The target is a vacuolar import and degradation protein from Opisthokonta, or possibly one domain of it: MQSTPTGTCSLYSGSKFQGQQRSGRSSYEVQVHLQYVDLSDSYLCGYLHIKGLTDDLPELTTFFDAEIIGPKYPFLTRKWEADELIDKQHWYNFMDNDFIFMRWKEHFLVPDHHVRSIHGASFAGFYYVCFQRSTGTILGFYYHQNSEWFQQLSLQHIPQPYSSSFEFR

The starting design was a 75-residue minibinder: SKDYPIDFKIENEEDKKRVVSEIEELIEEIEDEQVRQMMQSMLRYIVNMAKDNEVLEYFLELLFIMVVGALRVQQ

In silico complex, binder last:
């Protein structure tokens, strides 16, 4: 099994992931579209599309953003503007920077024009997420405050069929 | 009792070994081999990468939350 992505290149603006979210005996098809990724600012955001979660809404979409947890992120914030490049070199010099940890927070439903979101974000939970650079995989666990049920999110990067638009114009 | 209480305070090498060992034992209970192997790799990465005990405590707790999630999902 070969991995096409070389680490963080799967985390880029416009990248897509697909897989499943498992809740007990149920498994739901999920796609994630990353809208904006800024690894130097430890930030990304995007949309999570989940199918069949409720009988009333065959497809739900949420907007989320993420705090990317670096091993040096708390240290770096006090020096970030001055030493950002040095800290990145330190990370890349460390043995195997294969894992990027994140917390994804869903902020609101992106309603279908036929369906209004429930007042407030009905998906008010959050994910603890790890991305593995070498395989292009995301493993996450959703925590729901009013339930002790964890849901497992498992995603794989979707390689672009044509990675450069200049080649096909 | 149903929680998985771990004292994450790490002041010395003995504390570090204790916390790591406790997390390793939980990871071994994960039934999905791919998830278990990924968690094992994450643990090794965190231990090698953390430069001080406060960073280590933080990331071990993050990993622990994920491990508990995997154990809860498989029950």
């Amino acid at each position: 099994m070969q991995s096409t992505p070389t680490g963080t290149c799967s985390l880029y603006s416009g990248s897509k992931f697909q897989g499943q979210q498992r809740s007990g005996r149920s498994s739901y098809e999920v796609q994630v579209h990353l809208q904006y990724v800024d690894l130097s600012d430890s930030y990304l955001c995007g949309y999570l599309h989940i199918k069949g979660l409720t009988d009333d809404l065959p497809e739900l979409t949420t907007f989320f953003d993420a705090e990317i947890i670096g091993p040096k992120y708390p240290f770096l914030t006090r020096k970030w503007e001055a030493d950002e490049l040095i800290d990145k070199q330190h990370w890349y010099n460390f043995m195997d920077n294969d894992f990027i940890f994140m917390r994804w927070k869903e902020h609101f439903l992106v309603p279908d024009h036929h369906v209004r979101s429930i007042h407030g974000a009905s998906f008010a939970g959050f994910y603890y997420v790890c991305f593995q650079r070498s395989t292009g995989t995301i493993l996450g666990f959703y925590y729901h405050q009013n339930s002790e049920w964890f849901q497992q999110l498992s995603l794989q990067h979707i390689p672009q069929p044509y990675s450069s638009s200049f080649e096909f114009r | 009792s149903k929680d998985y209480p771990i004292d994450f305070k790490i002041e010395n090498e003995e504390d570090k070994k204790r916390v790591v060992s406790e997390i390793e034992e939980l990871i071994e209970e994960i039934e999905d081999e791919q998830v278990r192997q990924m968690m094992q790799s994450m643990l090794r990465y965190i231990v090698n990468m953390a430069k001080d005990n406060e960073v280590l405590e933080y990331f071990l707790e993050l990993l622990f939350i994920m491990v508990v999630g995997a154990l809860r999902v498989q029950q």

The site was largely hydrophobic. The binder's second and third helices lay across target strands carrying F99, F101, Y128, C130, L139 and F141, with the helical F94 toward one end and R22, F150 and Q152 toward the other. Names like these always mean target residues, while binder residues go by position. All structures and binding outcomes here came from a predictive model, not from measurement.

The first mutant changed M to N at position 49, which touched F94, and L to F at position 62, which only grazed I69 and Y128. It outperformed the start in silico and became the best design so far. The asparagine stayed against F94, while the phenylalanine nestled among F75, F101 and Y128. Filling that aromatic hollow probably helped, though the two mutations were not tested apart.

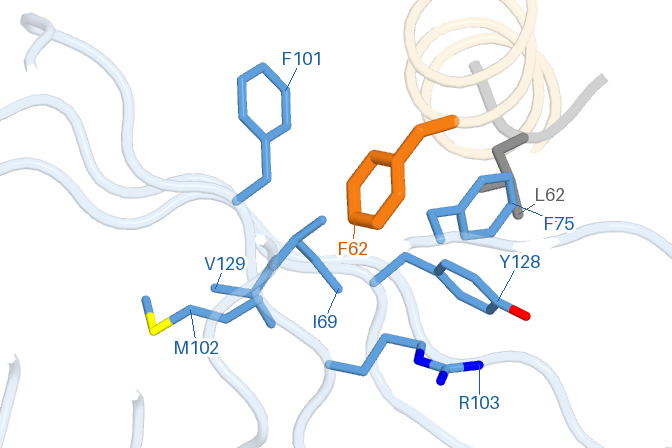
L to F at position 62 near F75, F101 and Y128, with the old side chain gray, the new one orange and target residues blue. These views use one predicted model apiece and draw its polar contacts as dashes; some don't hold up in repeat predictions, and the text doesn't count them.

Next came I to Y at position 46, I to W at position 65 and M to L at position 66. The old residues met, respectively, F101; Y128 and Y143; and Y128, C130, L139 and F141. Computed binding fell sharply. The tyrosine moved over to F94, N97 and F99, the tryptophan lost the backbone hydrogen bond to Y143, and the leucine missed C130 and L139. A branched side chain may lack methionine's reach here.

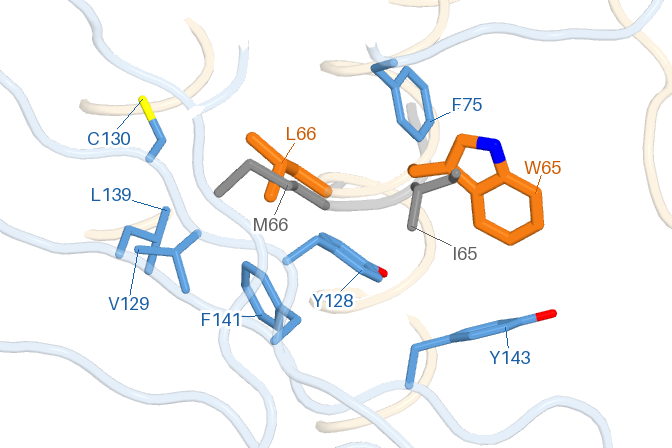
M to L at position 66 and I to W at position 65, with Y128, C130, F141 and Y143.

Another mutant paired F to L at position 62, in the aromatic hollow, with V to A at position 73, which rested on R22, F150, Q151 and Q152. Predicted affinity was far lower. Leucine let go of Y128, and alanine gave up R22 and F150, though its backbone bonded to G24. Lost packing at either spot could be responsible.

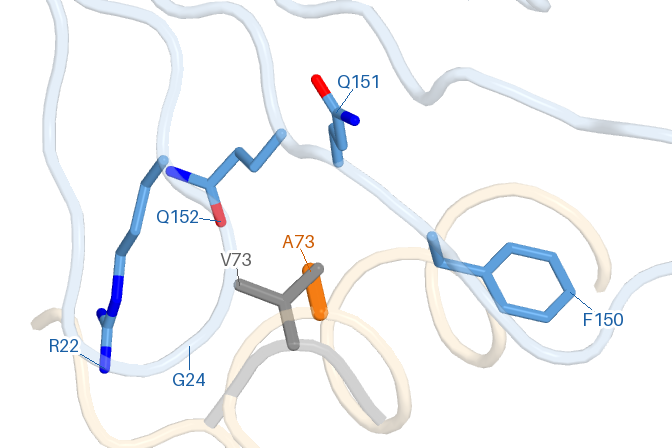
V to A at position 73, with R22, G24, F150, Q151 and Q152.

Y to M at position 58 replaced a ring lying against L76, W80 and W91, and M to I at position 66 replaced the methionine spanning Y128 to F141. This pair underperformed in silico. Position 58 now met P74, F75 and W91, while the isoleucine held only F141, again suggesting too short a reach.

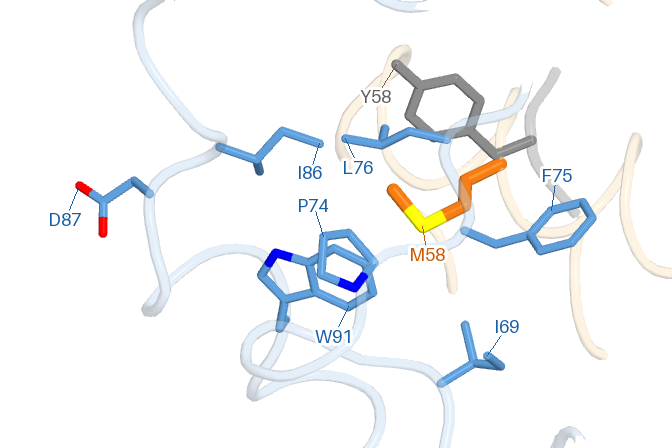
Y to M at position 58, with P74, F75, L76 and W91.

M to I at position 66 returned alongside M to I at position 42, which touched F99, F101 and C130, and Q to W at position 74, which brushed R22. By the model, this mutant was less likely to bind. The tryptophan settled on R22, but position 42 lost C130 and position 66 lost Y128 and L139. The whole binder also shifted, making blame hard to place.

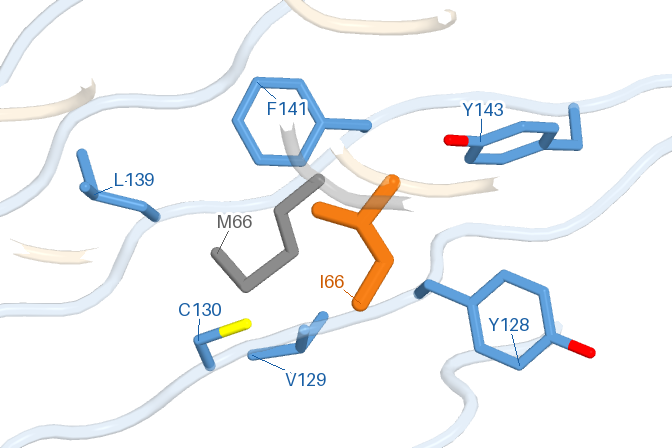
M to I at position 66, with Y128, C130, L139 and F141.

Then came D to L at position 52, a loop residue skimming I86 and H90, and G to V at position 69, whose backbone bonded to Y143. Predicted affinity hardly moved, so neither was kept. Leucine leaned on H90 and valine on F141, Y143 and F150, but position 66 slipped off C130 and L139. Gains and losses may have cancelled.

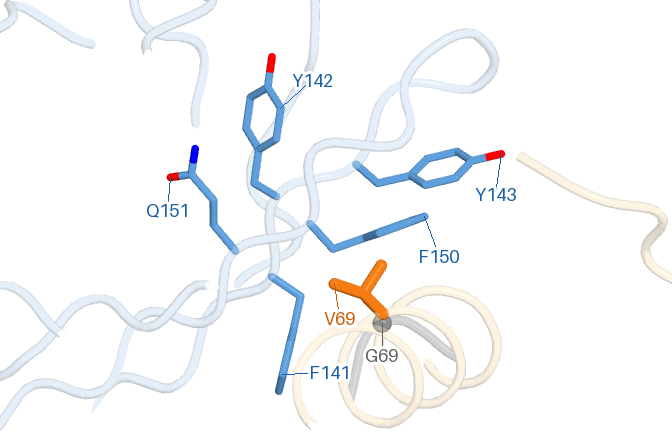
G to V at position 69, with F141, Y143 and F150.

The following mutant combined K to M at position 9, beside W80; I to W at position 65, against Y128 and Y143; and A to Y at position 70, against F141. It underperformed badly in silico. The model could not place the binder with confidence, leaving no contacts to interpret, although crowding by the large rings is plausible.

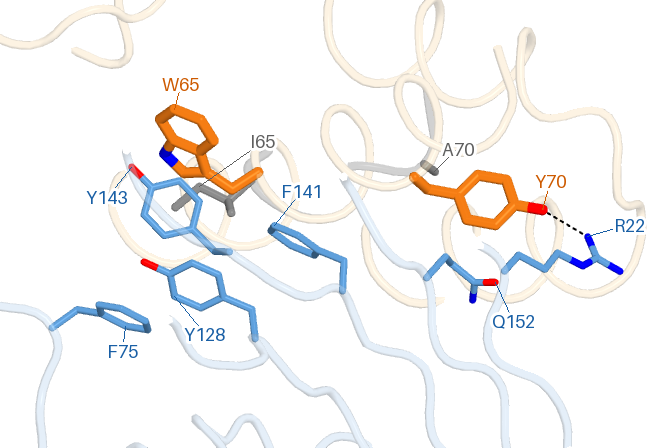
I to W at position 65 and A to Y at position 70, with Y128, F141 and Y143.

K to W at position 9 and A to W at position 70 revisited the neighbors of W80 and F141, joined by E to I at position 57, which had no stable partner. Computed binding dropped steeply. Position 9 merely grazed R78, and 57 stayed free. The tryptophan at 70 reached L139 and Q152, but positions 39, 66 and 70 all lost F141, as if its bulk had pried the helices away.

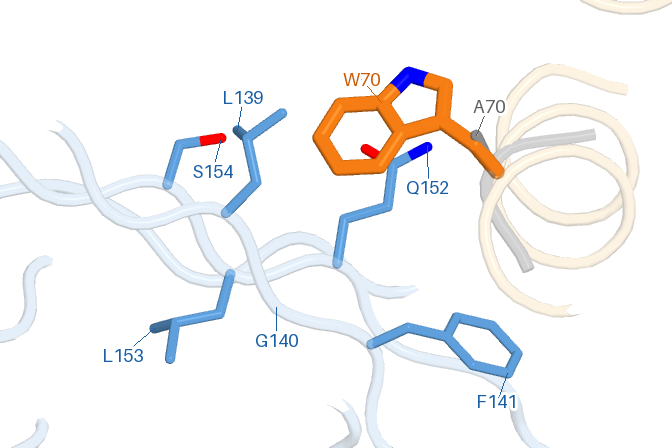
A to W at position 70, with L139, F141 and Q152.

E to A at position 57, still without a partner, was tried with F to M at position 62, between F75, F101 and Y128. The model found binding much less likely. Alanine made no lasting contact, and methionine traded Y128 for I69. That points tentatively to the missing ring, though position 57 might matter in ways contacts do not show.

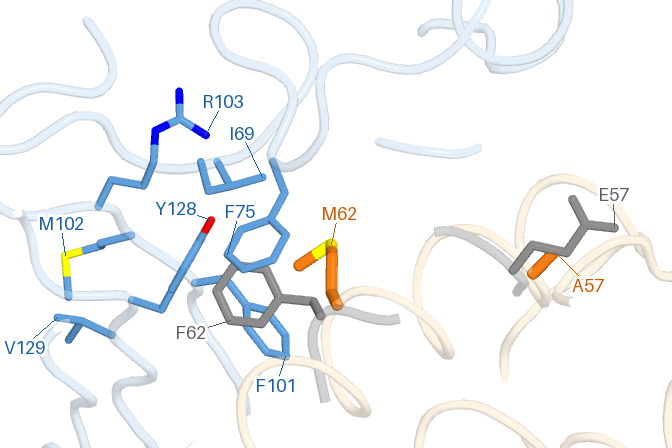
F to M at position 62 and E to A at position 57, with I69, F75, F101 and Y128.

F to H at position 62, M to I at position 66 and A to G at position 70 altered the helix face running from F75 past Y128 to F141. Predicted affinity was much lower. The binder shifted, histidine formed a hydrogen bond to Y128 but left F75, isoleucine missed C130 and L139, and glycine scarcely reached F141. A more polar ring, thinner packing and glycine's poor helix propensity could all have contributed.

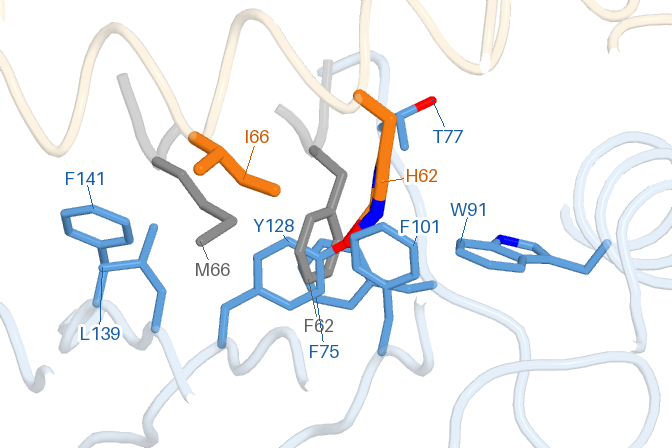
F to H at position 62 and M to I at position 66, with T77, F101, Y128 and F141.

Y to F at position 58, against L76, W80 and W91, came with V to D at position 73, against R22 and the F150 strand. Computed binding went down. Phenylalanine met F75 and W91, while aspartate swapped all of valine's packing for a hydrogen bond to the backbone of G24. A charge probably suits that spot poorly.

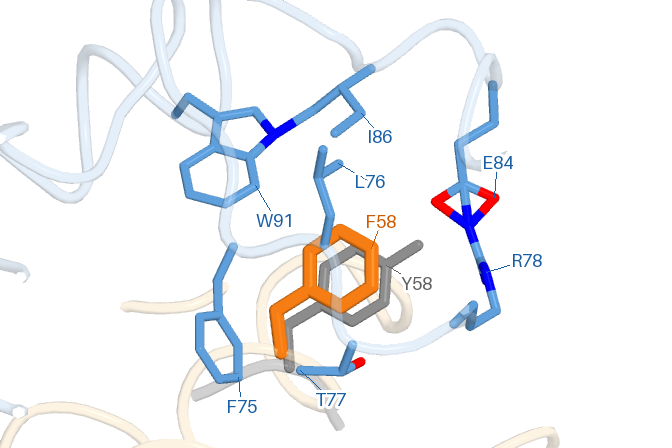
Y to F at position 58, with F75, L76 and W91.

On the second helix, one mutant changed V to T at position 35, which touched L139; M to L at position 39, which touched L139 and F141; and M to A at position 42, which touched F99, F101 and C130. Predicted affinity was higher, and this became the best design so far. Threonine kept L139 and added a hydrogen bond to Q152, leucine kept only L139, and alanine only F99. Meanwhile, the methionine at 38 gained Q132 and T137, so trimming its neighbors may have let the helix seat better.

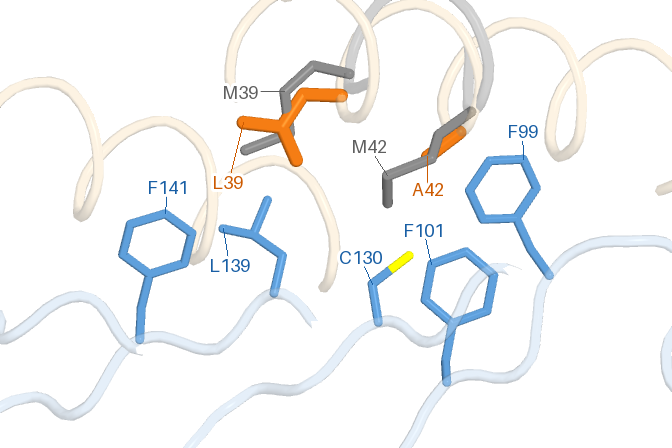
M to A at position 42 and M to L at position 39, with F99, F101, C130, L139 and F141.

From this new base came A to M at position 42, next to F99, and I to Y at position 65, next to Y128. The mutant underperformed in silico. Methionine regained F101 and C130 and tyrosine stayed on Y128, but position 38 lost Q132 and T137. That fits the seating idea, although the tyrosine could also be at fault.

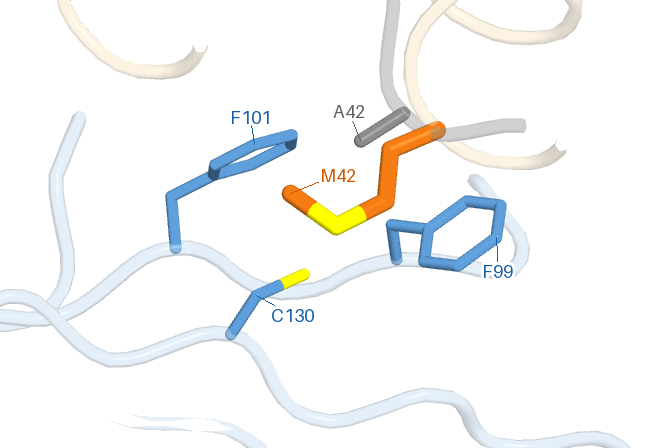
A to M at position 42, with F99, F101 and C130.

Y to N at position 45, which covered F94, N97 and F99, was paired with I to W at position 46, which met F101. Computed binding held about level, and the pair was set aside. Asparagine kept only F99, while tryptophan took over F94 and N97, retained F101 and bonded to the backbone of F99. One ring apparently stood in for the other.

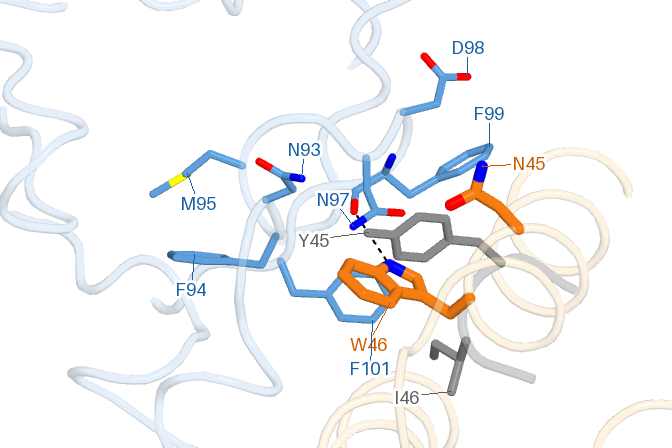
Y to N at position 45 and I to W at position 46, with F94, N97, F99 and F101.

Another combination changed D to E at position 52, near H90 and the like-charged D87; Y to E at position 58, against I69, L76 and W91; and F to L at position 62, now against F101, R103 and Y128. The model rated it about as likely to bind, and it was not kept. Position 52 came free, 58 met P74 and bonded to the backbone of F75, and leucine touched I69, F75, F101 and Y128. Relieved repulsion may have offset the lost rings, or leucine may suffice when it still reaches Y128.

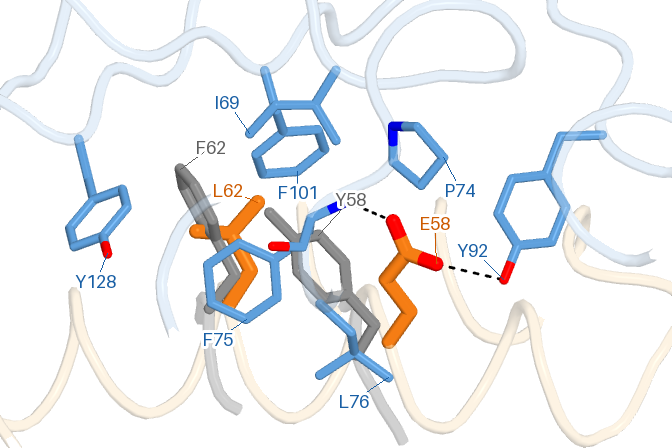
Y to E at position 58 and F to L at position 62, with I69, P74, F75, F101 and Y128.

The overall best design carried T at position 35, L at 39, A at 42, N at 49 and F at 62: SKDYPIDFKIENEEDKKRVVSEIEELIEEIEDEQTRQMLQSALRYIVNNAKDNEVLEYFLEFLFIMVVGALRVQQ

It far outperformed the start in silico, with a confidently predicted interface.

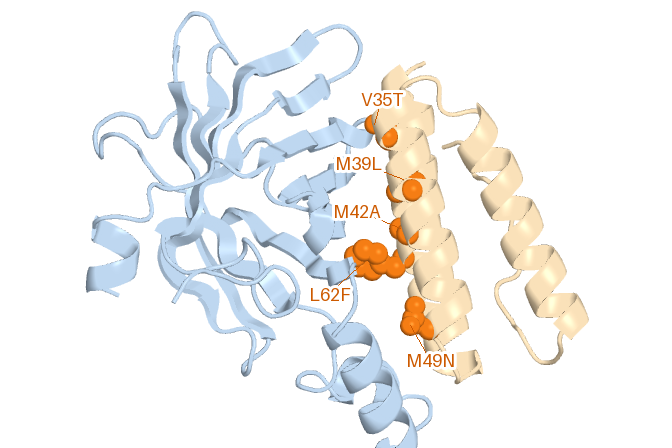
The whole final complex, with the target pale blue, the binder pale orange and side chains that differ from the start as orange spheres.

For this target, the predictions favor close hydrophobic packing over sheer bulk, though every mutation was judged in combination. On the third helix, they favor a nonpolar residue at 62 reaching both F101 and Y128, preferably phenylalanine, a flexible methionine at 66 stretching from Y128 to F141, alanine at 70 and valine at 73 against F150. On the second, they favor methionine at 38 with smaller neighbors at 39 and 42, threonine at 35 bonding to Q152, and an aromatic ring at 45 or 46 covering F94. They argue against large rings at 65 or 70, glycine at 70, branched side chains at 66, and a smaller or charged residue at 73.